Designing a minibinder against the mRNA interferase RelE

The starting design was a helical minibinder of 71 residues, modelled against loops of the mRNA interferase RelE from Bacillota. All structures were computed, and each change in binding reflects how a structure prediction model judged the variant's interface, with nothing measured.

Target sequence: MEWEVEWTDDSRKDLKELDGSLRKQVLQAIKKVKKNPVSIFKNGYGKPLGNKNNVDLTGLYKVVLKKSGIRIVYELVELDGKMTIIVIGARKDEQVYKEAYKRITSQK

Starting binder sequence: ETILQREMKRGNFGDLGTLLNDSELVILIREIMIARGSGDIDAKVEYFKTFTRKDQVRILQETLEIIKAAQ

The two are predicted to dock like this:
């Protein structure tokens, strides 16, 4: 089963700000991850997030591209089979988590 | 009998946080991953250990519910 990838305006901007080589790596990673984006504890690719660094990211997942150090944070809408890309960045985990929290709380 | 076998017999996961100590939570997630044929189990266990106790319990409850539903 393959999940449908959705983008926000913010995550599209993140993708466009990457250089071409990194953008290609991110897109290839997403193509792989969308085949099974569920929790690593359920044999998926996604590392679940929780209450991290004084922010609650329950329901979000991340993957880390080890070669480039890029983090991709996404949300799953299981009823629709959709994975929504929230943040892409070469930032440290703390900065990425704060940005993800900002974006998900501003979407309301 | 493994912790996983015992908890699956109980079939109600609401009390995991009360019934299991910290080391048993870690043993349980490892047993689940072994039973599910996961790769990179040691690395995943180390990631699991980085969660708060509350999040560890939540992760276990969610995973056990999926296993129960698949039976």
């Amino acid at each position: 089963m393959e999940w449908e990838v959705e983008w926000t305006d913010d995550s599209r901007k993140d993708l466009k700000e990457l250089d071409g080589s990194l953008r290609k790596q991110v897109l290839q990673a997403i193509k792989k991850v969308k085949k099974n984006p569920v929790s690593i504890f359920k044999n998926g690719y996604g590392k679940p997030l929780g209450n991290k660094n004084n922010v609650d990211l329950t329901g979000l997942y991340k993957v880390v591209l080890k070669k480039s150090g890029i983090r991709i944070v996404y949300e799953l809408v299981e009823l629709d089979g959709k994975m929504t890309i929230i943040v892409i960045g070469a930032r440290k985990d703390e900065q990425v988590y704060k940005e993800a929290y900002k974006r998900i709380t501003s979407q309301k | 009998e493994t912790i996983l076998q015992r908890e699956m017999k109980r079939g109600n996961f609401g009390d995991l946080g009360t019934l299991l100590n910290d080391s048993e939570l870690v043993i349980l997630i490892r047993e689940i991953m072994i039973a599910r044929g996961s790769g990179d189990i040691d690395a995943k266990v180390e990631y699991f250990k980085t969660f708060t106790r509350k999040d560890q319990v939540r992760i276990l409850q969610e995973t056990l519910e999926i296993i129960k539903a698949a039976q």

The binder's Ile29 and Met33 in helix 2, Tyr47 and Phe48 in helix 3, and Ile59 in helix 4 surrounded the target's Phe41. Nearby, its Lys44 lay against the target's Ile40, its Ile66 met Lys42, and its Arg36 and Ser38 hydrogen-bonded to Asn43. Further along, the binder's Tyr47, Thr50, Phe51, Asp55 and Arg58 reached the target's Lys47 to Lys52 stretch and Thr58. Each trial made substitutions in the best binder so far, called the parent.

Trial 1 changed arginine 36 to methionine and threonine 52 to valine. Arg36, in helix 2, had a backbone hydrogen bond to the target's Asn43, while Thr52, in a loop, only grazed Asn51. The predicted verdict was greatly improved binding, and this variant became the parent. Met36 kept the backbone bond and settled against the target's Lys42, whereas Val52 remained peripheral. The binder's Asp55 also gained contact with Asn51, and its Thr63 with Phe41. An uncharged side chain may suit a neighboring lysine better than arginine does, but neither substitution was tested alone.

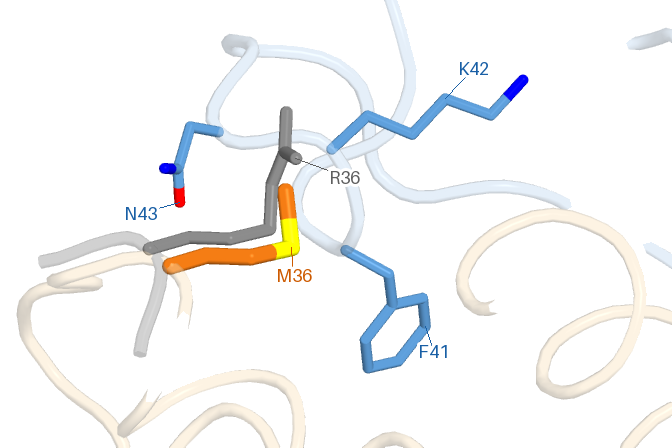
Arginine 36 to methionine beside the target's Phe41, Lys42 and Asn43, with the old side chain gray, the new one orange and target residues blue. Throughout, dashed lines are the polar contacts of just the one model drawn; the text counts only contacts that most of the models share.

Trial 2 changed phenylalanine 51 to leucine, in the loop after helix 3. The ring had rested on the target's Phe41, Pro48 and Leu49. We expected this variant to bind more strongly than the parent, and it was carried forward. Leu51 only brushed those residues and Lys52, but the binder's Asp55 now lay against Gly50. Perhaps the smaller side chain let the start of helix 4 seat more closely.

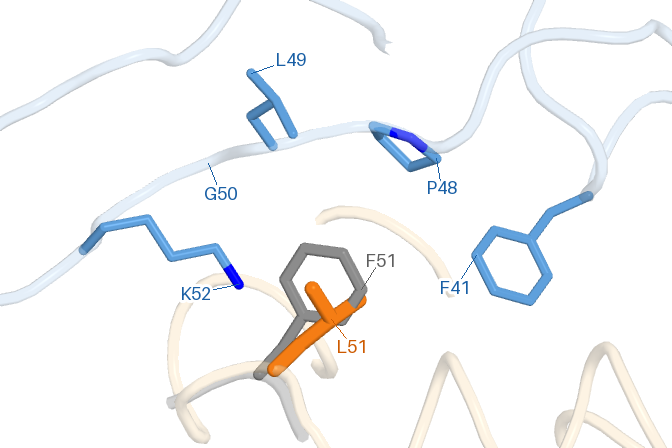
Phenylalanine 51 to leucine, with the target's Phe41, Pro48, Leu49, Gly50 and Lys52.

Trial 3 changed aspartate 55 to proline in helix 4. Asp55 had nestled against the target's Gly50 and Asn51, hydrogen-bonding to both the backbone and side chain of Asn51. Per the model, this probably impaired recognition severely, so the parent stayed. The variant could not be placed on the target with confidence. Proline has no carboxylate to accept those bonds, a likely cause.

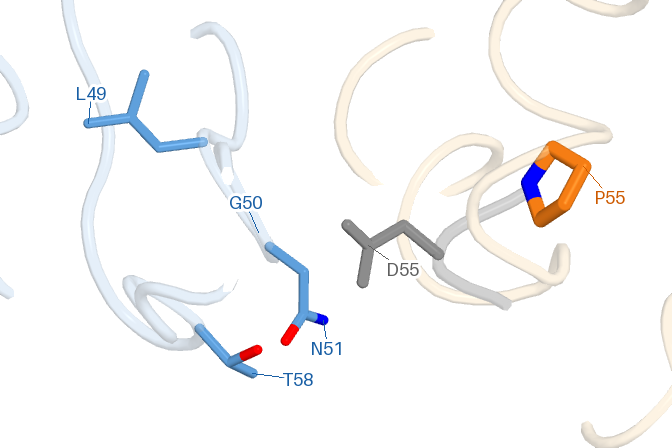
Aspartate 55 to proline, overlaid on the parent's pose near the target's Leu49, Gly50, Asn51 and Thr58.

Trial 4 changed lysine 44 to glycine and phenylalanine 48 to methionine, both in helix 3. Lys44 had lain along the target's Ile40 and hydrogen-bonded to its backbone, while Phe48 pressed on Phe41. Predicted binding worsened sharply, and the pair was dropped. No reliable arrangement emerged. Glycine removes the side chain and tends to loosen helices, and methionine lacks a ring, so either could have contributed.

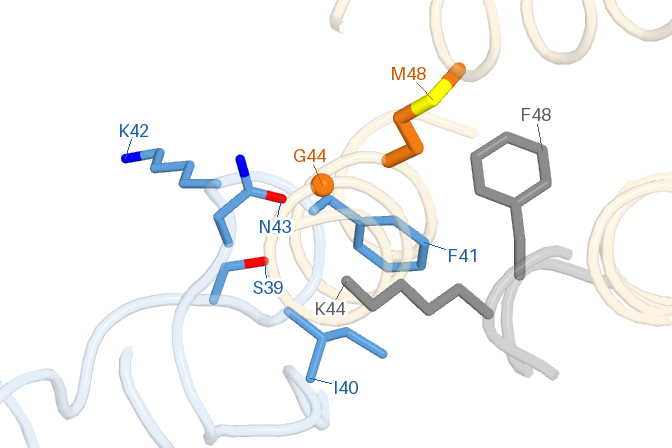
Lysine 44 to glycine and phenylalanine 48 to methionine, overlaid on the parent's pose near the target's Ile40, Phe41, Lys42 and Asn43.

Trial 5 changed methionine 36 to lysine. Met36 had contacted the target's Lys42 and made the backbone bond to Asn43. The computed verdict was reduced binding, and methionine stayed. Lys36 merely skimmed Phe41 and Asn43, and the binder's Lys44 lost its bond to Ile40. Like the original arginine, lysine put a positive charge near the target's Lys42, which was plausibly unfavorable.

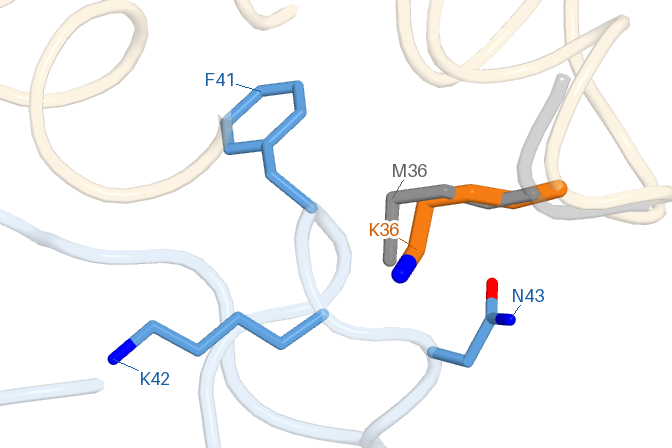
Methionine 36 to lysine, with the target's Phe41, Lys42 and Asn43.

Trial 6 changed tyrosine 47 to glutamate in helix 3. The tyrosine had spanned the target's Ile40, Phe41, Lys47 and Pro48 and hydrogen-bonded to the Pro48 backbone. We expected weaker binding than the parent's, so the substitution was discarded. Glu47 held on to only Ile40 and Lys47. The binder's Leu51 moved onto Phe41, but its Met33 lost that contact. A negative charge near the target's lysine apparently could not replace the broad ring and its hydroxyl.

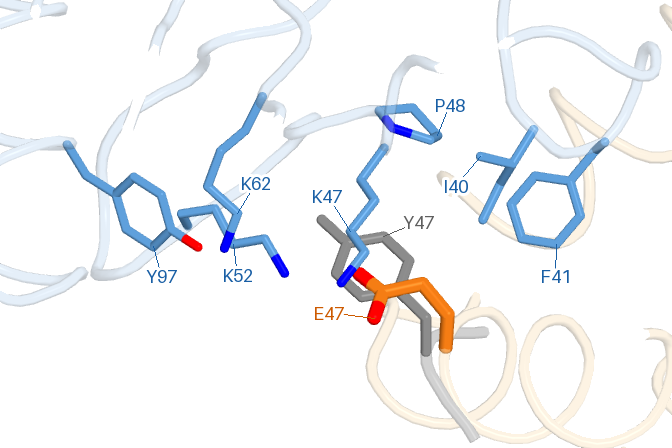
Tyrosine 47 to glutamate, with target residues including Ile40, Phe41, Lys47 and Pro48.

Trial 7 changed serine 38 to glutamate and phenylalanine 48 to tryptophan. Ser38, in the loop after helix 2, had hydrogen-bonded to the target's Asn43, and Phe48 had bordered Phe41. According to the model, the pair probably damaged recognition badly, and the parent was retained. The complex was too uncertain to read contacts from. Both replacements were larger and might have crowded the site, but their effects could not be separated.

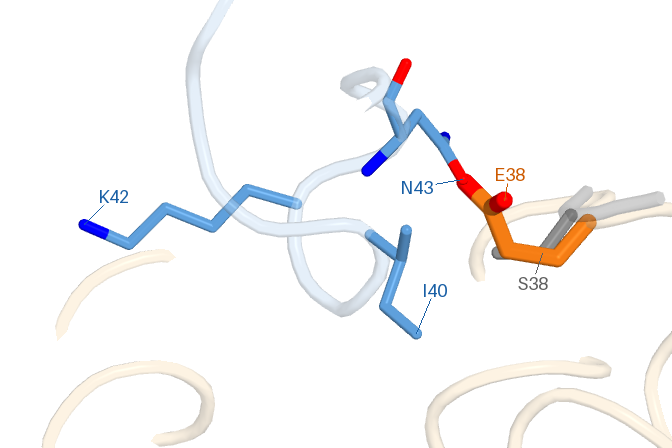
Serine 38 to glutamate, overlaid on the parent's pose near the target's Ile40, Lys42 and Asn43.

Trial 8 changed aspartate 55 to phenylalanine, again at the residue that met the target's Gly50 and bonded to Asn51. Modelled binding fell steeply, and aspartate stayed. The model found no convincing placement. A bulky nonpolar ring probably could not serve where a short hydrogen-bond acceptor had fitted against the loop.

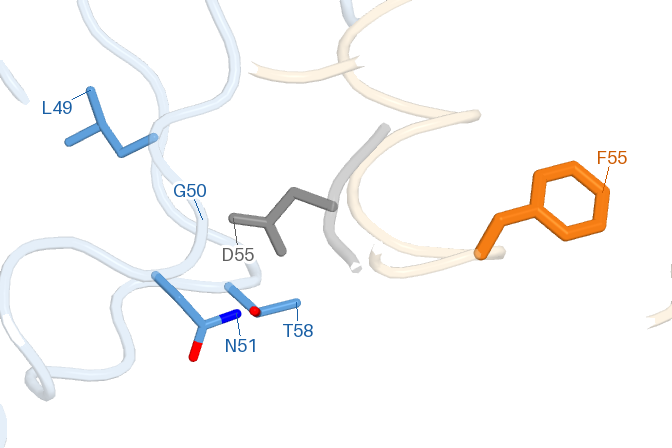
Aspartate 55 to phenylalanine, overlaid on the parent's pose near the target's Leu49, Gly50, Asn51 and Thr58.

Trial 9 changed aspartate 55 to lysine, reversing the charge that faced the target's Gly50 and Asn51. The predicted verdict was greatly reduced binding, leaving the parent in place. Lys55 lost the Asn51 bonds and came only loosely near Pro48, Leu49 and Thr58. Together with proline and phenylalanine, this suggested a need for aspartate's particular bonding, which a long donor side chain could not supply.

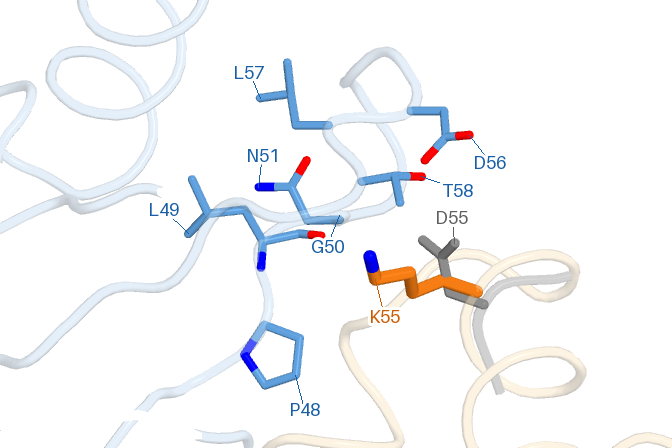
Aspartate 55 to lysine, with target residues including Pro48, Leu49, Gly50, Asn51 and Thr58.

Trial 10 changed phenylalanine 48 to methionine on its own, replacing the ring that lay against the target's Phe41. We expected this variant to bind more weakly than the parent, and it was set aside. Met48 still reached Phe41, and the binder gained a bond from Lys44 to Asn43 and contact between Ile59 and Pro48, but its Thr63 left Phe41. A rigid ring may have organized this pocket better than a flexible chain. The loss was milder than in trial 4, implying that Gly44 had added to the damage there.

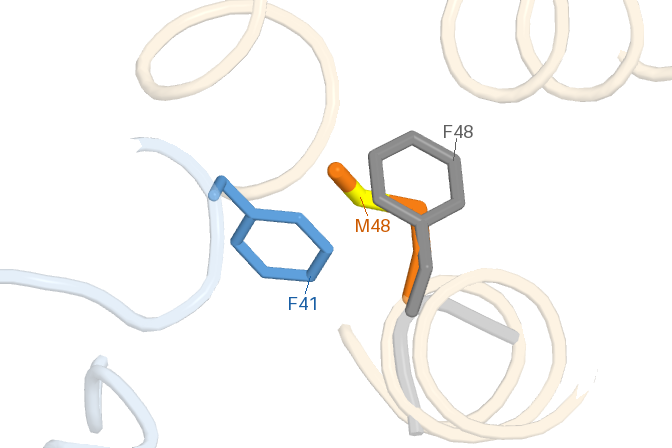
Phenylalanine 48 to methionine, with the target's Phe41.

Trial 11 changed tyrosine 47 to isoleucine, at the position covering the target's Ile40, Phe41, Lys47 and Pro48. Per the model, recognition was probably much impaired, and tyrosine stayed. Like glutamate, Ile47 touched only Ile40 and Lys47 and made no bond to Pro48. Hydrophobic character alone seemed insufficient without tyrosine's reach and hydroxyl. The contacts did not explain why isoleucine fared worse than glutamate.

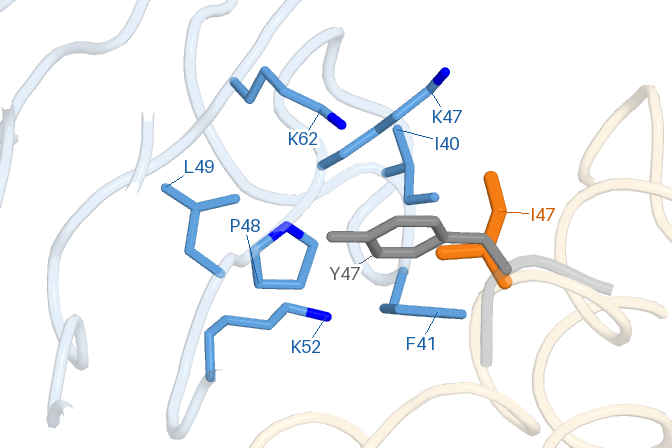
Tyrosine 47 to isoleucine, with target residues including Ile40, Phe41, Lys47 and Pro48.

Trial 12 changed methionine 33 to glutamine in helix 2, where Met33 had leaned on the target's Phe41. Predicted binding improved, and this variant became the parent. Gln33 preserved that contact and added a hydrogen bond to the Phe41 backbone. The binder's Lys44 also gained contact with Phe41 and a bond to Asn43. Glutamine is about as long as methionine, so it probably filled the same space while its amide satisfied a backbone group of the target's loop.

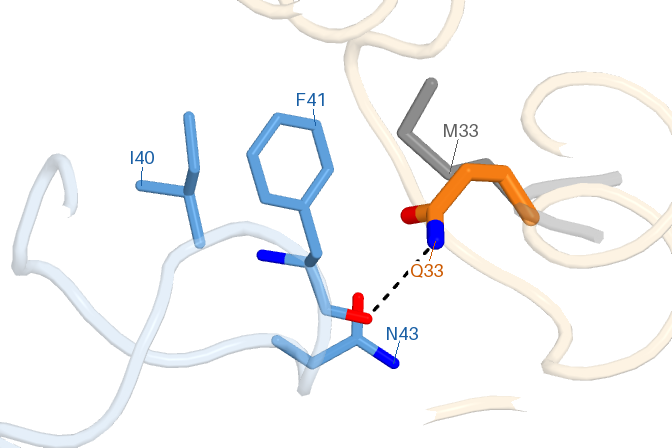
Methionine 33 to glutamine, with the target's Ile40, Phe41 and Asn43.

Trial 13 changed tyrosine 47 to alanine and aspartate 55 to glutamate. Tyr47 had bridged the target's Ile40, Phe41, Lys47 and Pro48, and Asp55 had engaged Gly50 and Asn51. The computed verdict was much poorer binding, so neither was kept. No trustworthy complex was obtained. Given the earlier trials, losing tyrosine could have been enough, leaving open whether glutamate alone could stand in for aspartate.

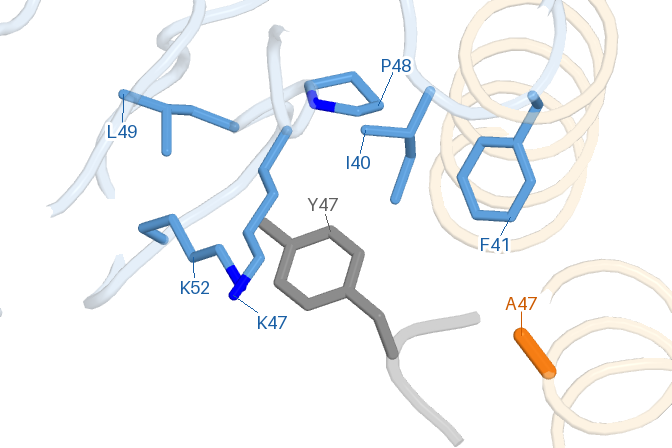
Tyrosine 47 to alanine, overlaid on the parent's pose near the target's Ile40, Phe41, Lys47 and Pro48.

Trial 14 changed methionine 36 to serine. In this parent, Met36 only lightly touched the target's Phe41, Lys42 and Asn43. We expected binding weaker than the parent's, and methionine was retained. Ser36 just reached Asn43, and the binder's Thr63 lost contact with Phe41. Serine is uncharged, so avoiding a positive charge was apparently not enough, and methionine's nonpolar length probably helped too.

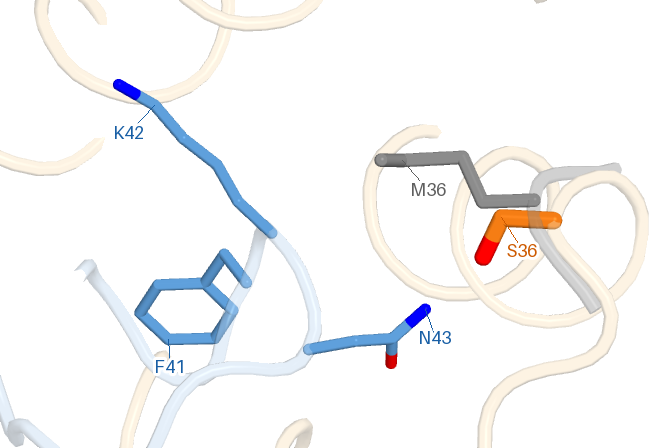
Methionine 36 to serine, with the target's Phe41, Lys42 and Asn43.

Trial 15 changed isoleucine 29 to aspartate and aspartate 55 to tyrosine. Ile29, in helix 2, had flanked the target's Phe41, while Asp55 had met Gly50 and bonded to Asn51. Per the model, the pair probably weakened recognition drastically, and it was dropped. The binder's position was left uncertain. A charge beside Phe41 could be costly, and tyrosine resembled the phenylalanine of trial 8, but neither substitution was isolated.

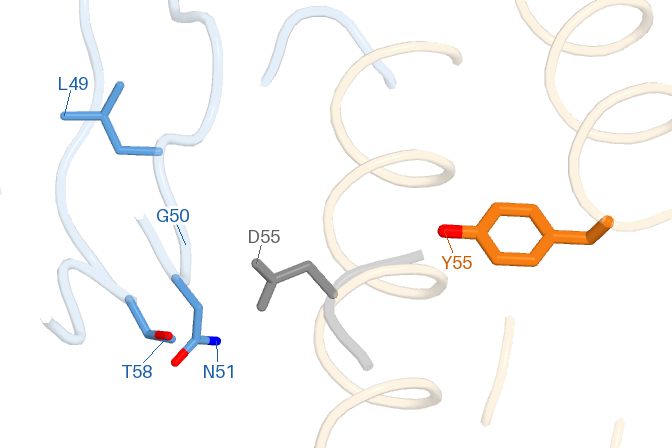
Aspartate 55 to tyrosine, overlaid on the parent's pose near the target's Leu49, Gly50, Asn51 and Thr58.

Trial 16 changed lysine 54 to phenylalanine in helix 4, where Lys54 had made only glancing contact with the target's Asn51. Predicted binding held about level, and the parent stayed. Phe54 was equally marginal, suggesting that this position lay too far out for its chemistry to matter much.

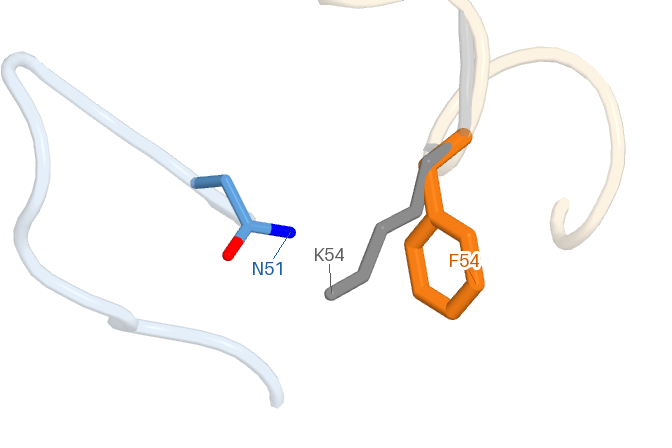
Lysine 54 to phenylalanine, with the target's Asn51.

The best design overall came from trial 12 and carried methionine 33 to glutamine, arginine 36 to methionine, phenylalanine 51 to leucine and threonine 52 to valine. Its interface was modelled with confidence, and its predicted binding was far better than the starting design's.

Final binder sequence: ETILQREMKRGNFGDLGTLLNDSELVILIREIQIAMGSGDIDAKVEYFKTLVRKDQVRILQETLEIIKAAQ

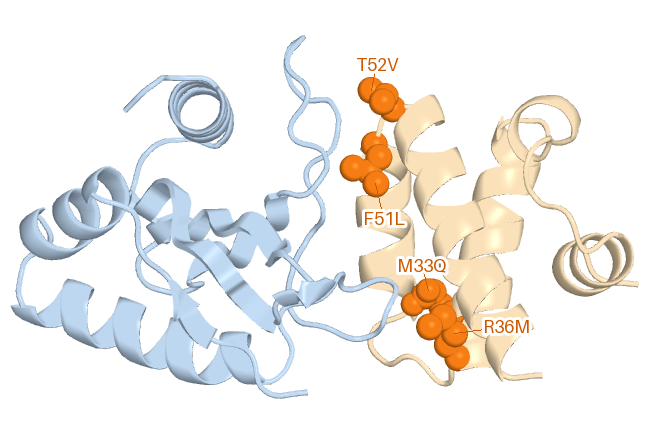
The whole final complex, with the target pale blue, the binder pale orange and side chains that differ from the start as orange spheres.

The predictions favored a binder that enclosed the target's Phe41 and hydrogen-bonded to the surrounding loop backbone. On the binder, that meant tyrosine at 47 to span Ile40, Phe41, Lys47 and Pro48, phenylalanine at 48 against Phe41, glutamine at 33 to bond to the Phe41 backbone, and aspartate at 55 to hold Asn51. They also favored long, uncharged methionine at 36 and leucine over phenylalanine at 51, while position 54 appeared tolerant. The binder's Ile29, Ile59 and Thr63 completed the pocket around Phe41, its Lys44 bonded to Ile40 and Asn43, and its Ser38 bonded to Asn43, though none was varied alone. The changes the predictions disfavored were giving up the rings at 47 or 48, placing lysine or a short serine at 36, and replacing aspartate 55 with proline, an aromatic ring or a positive charge.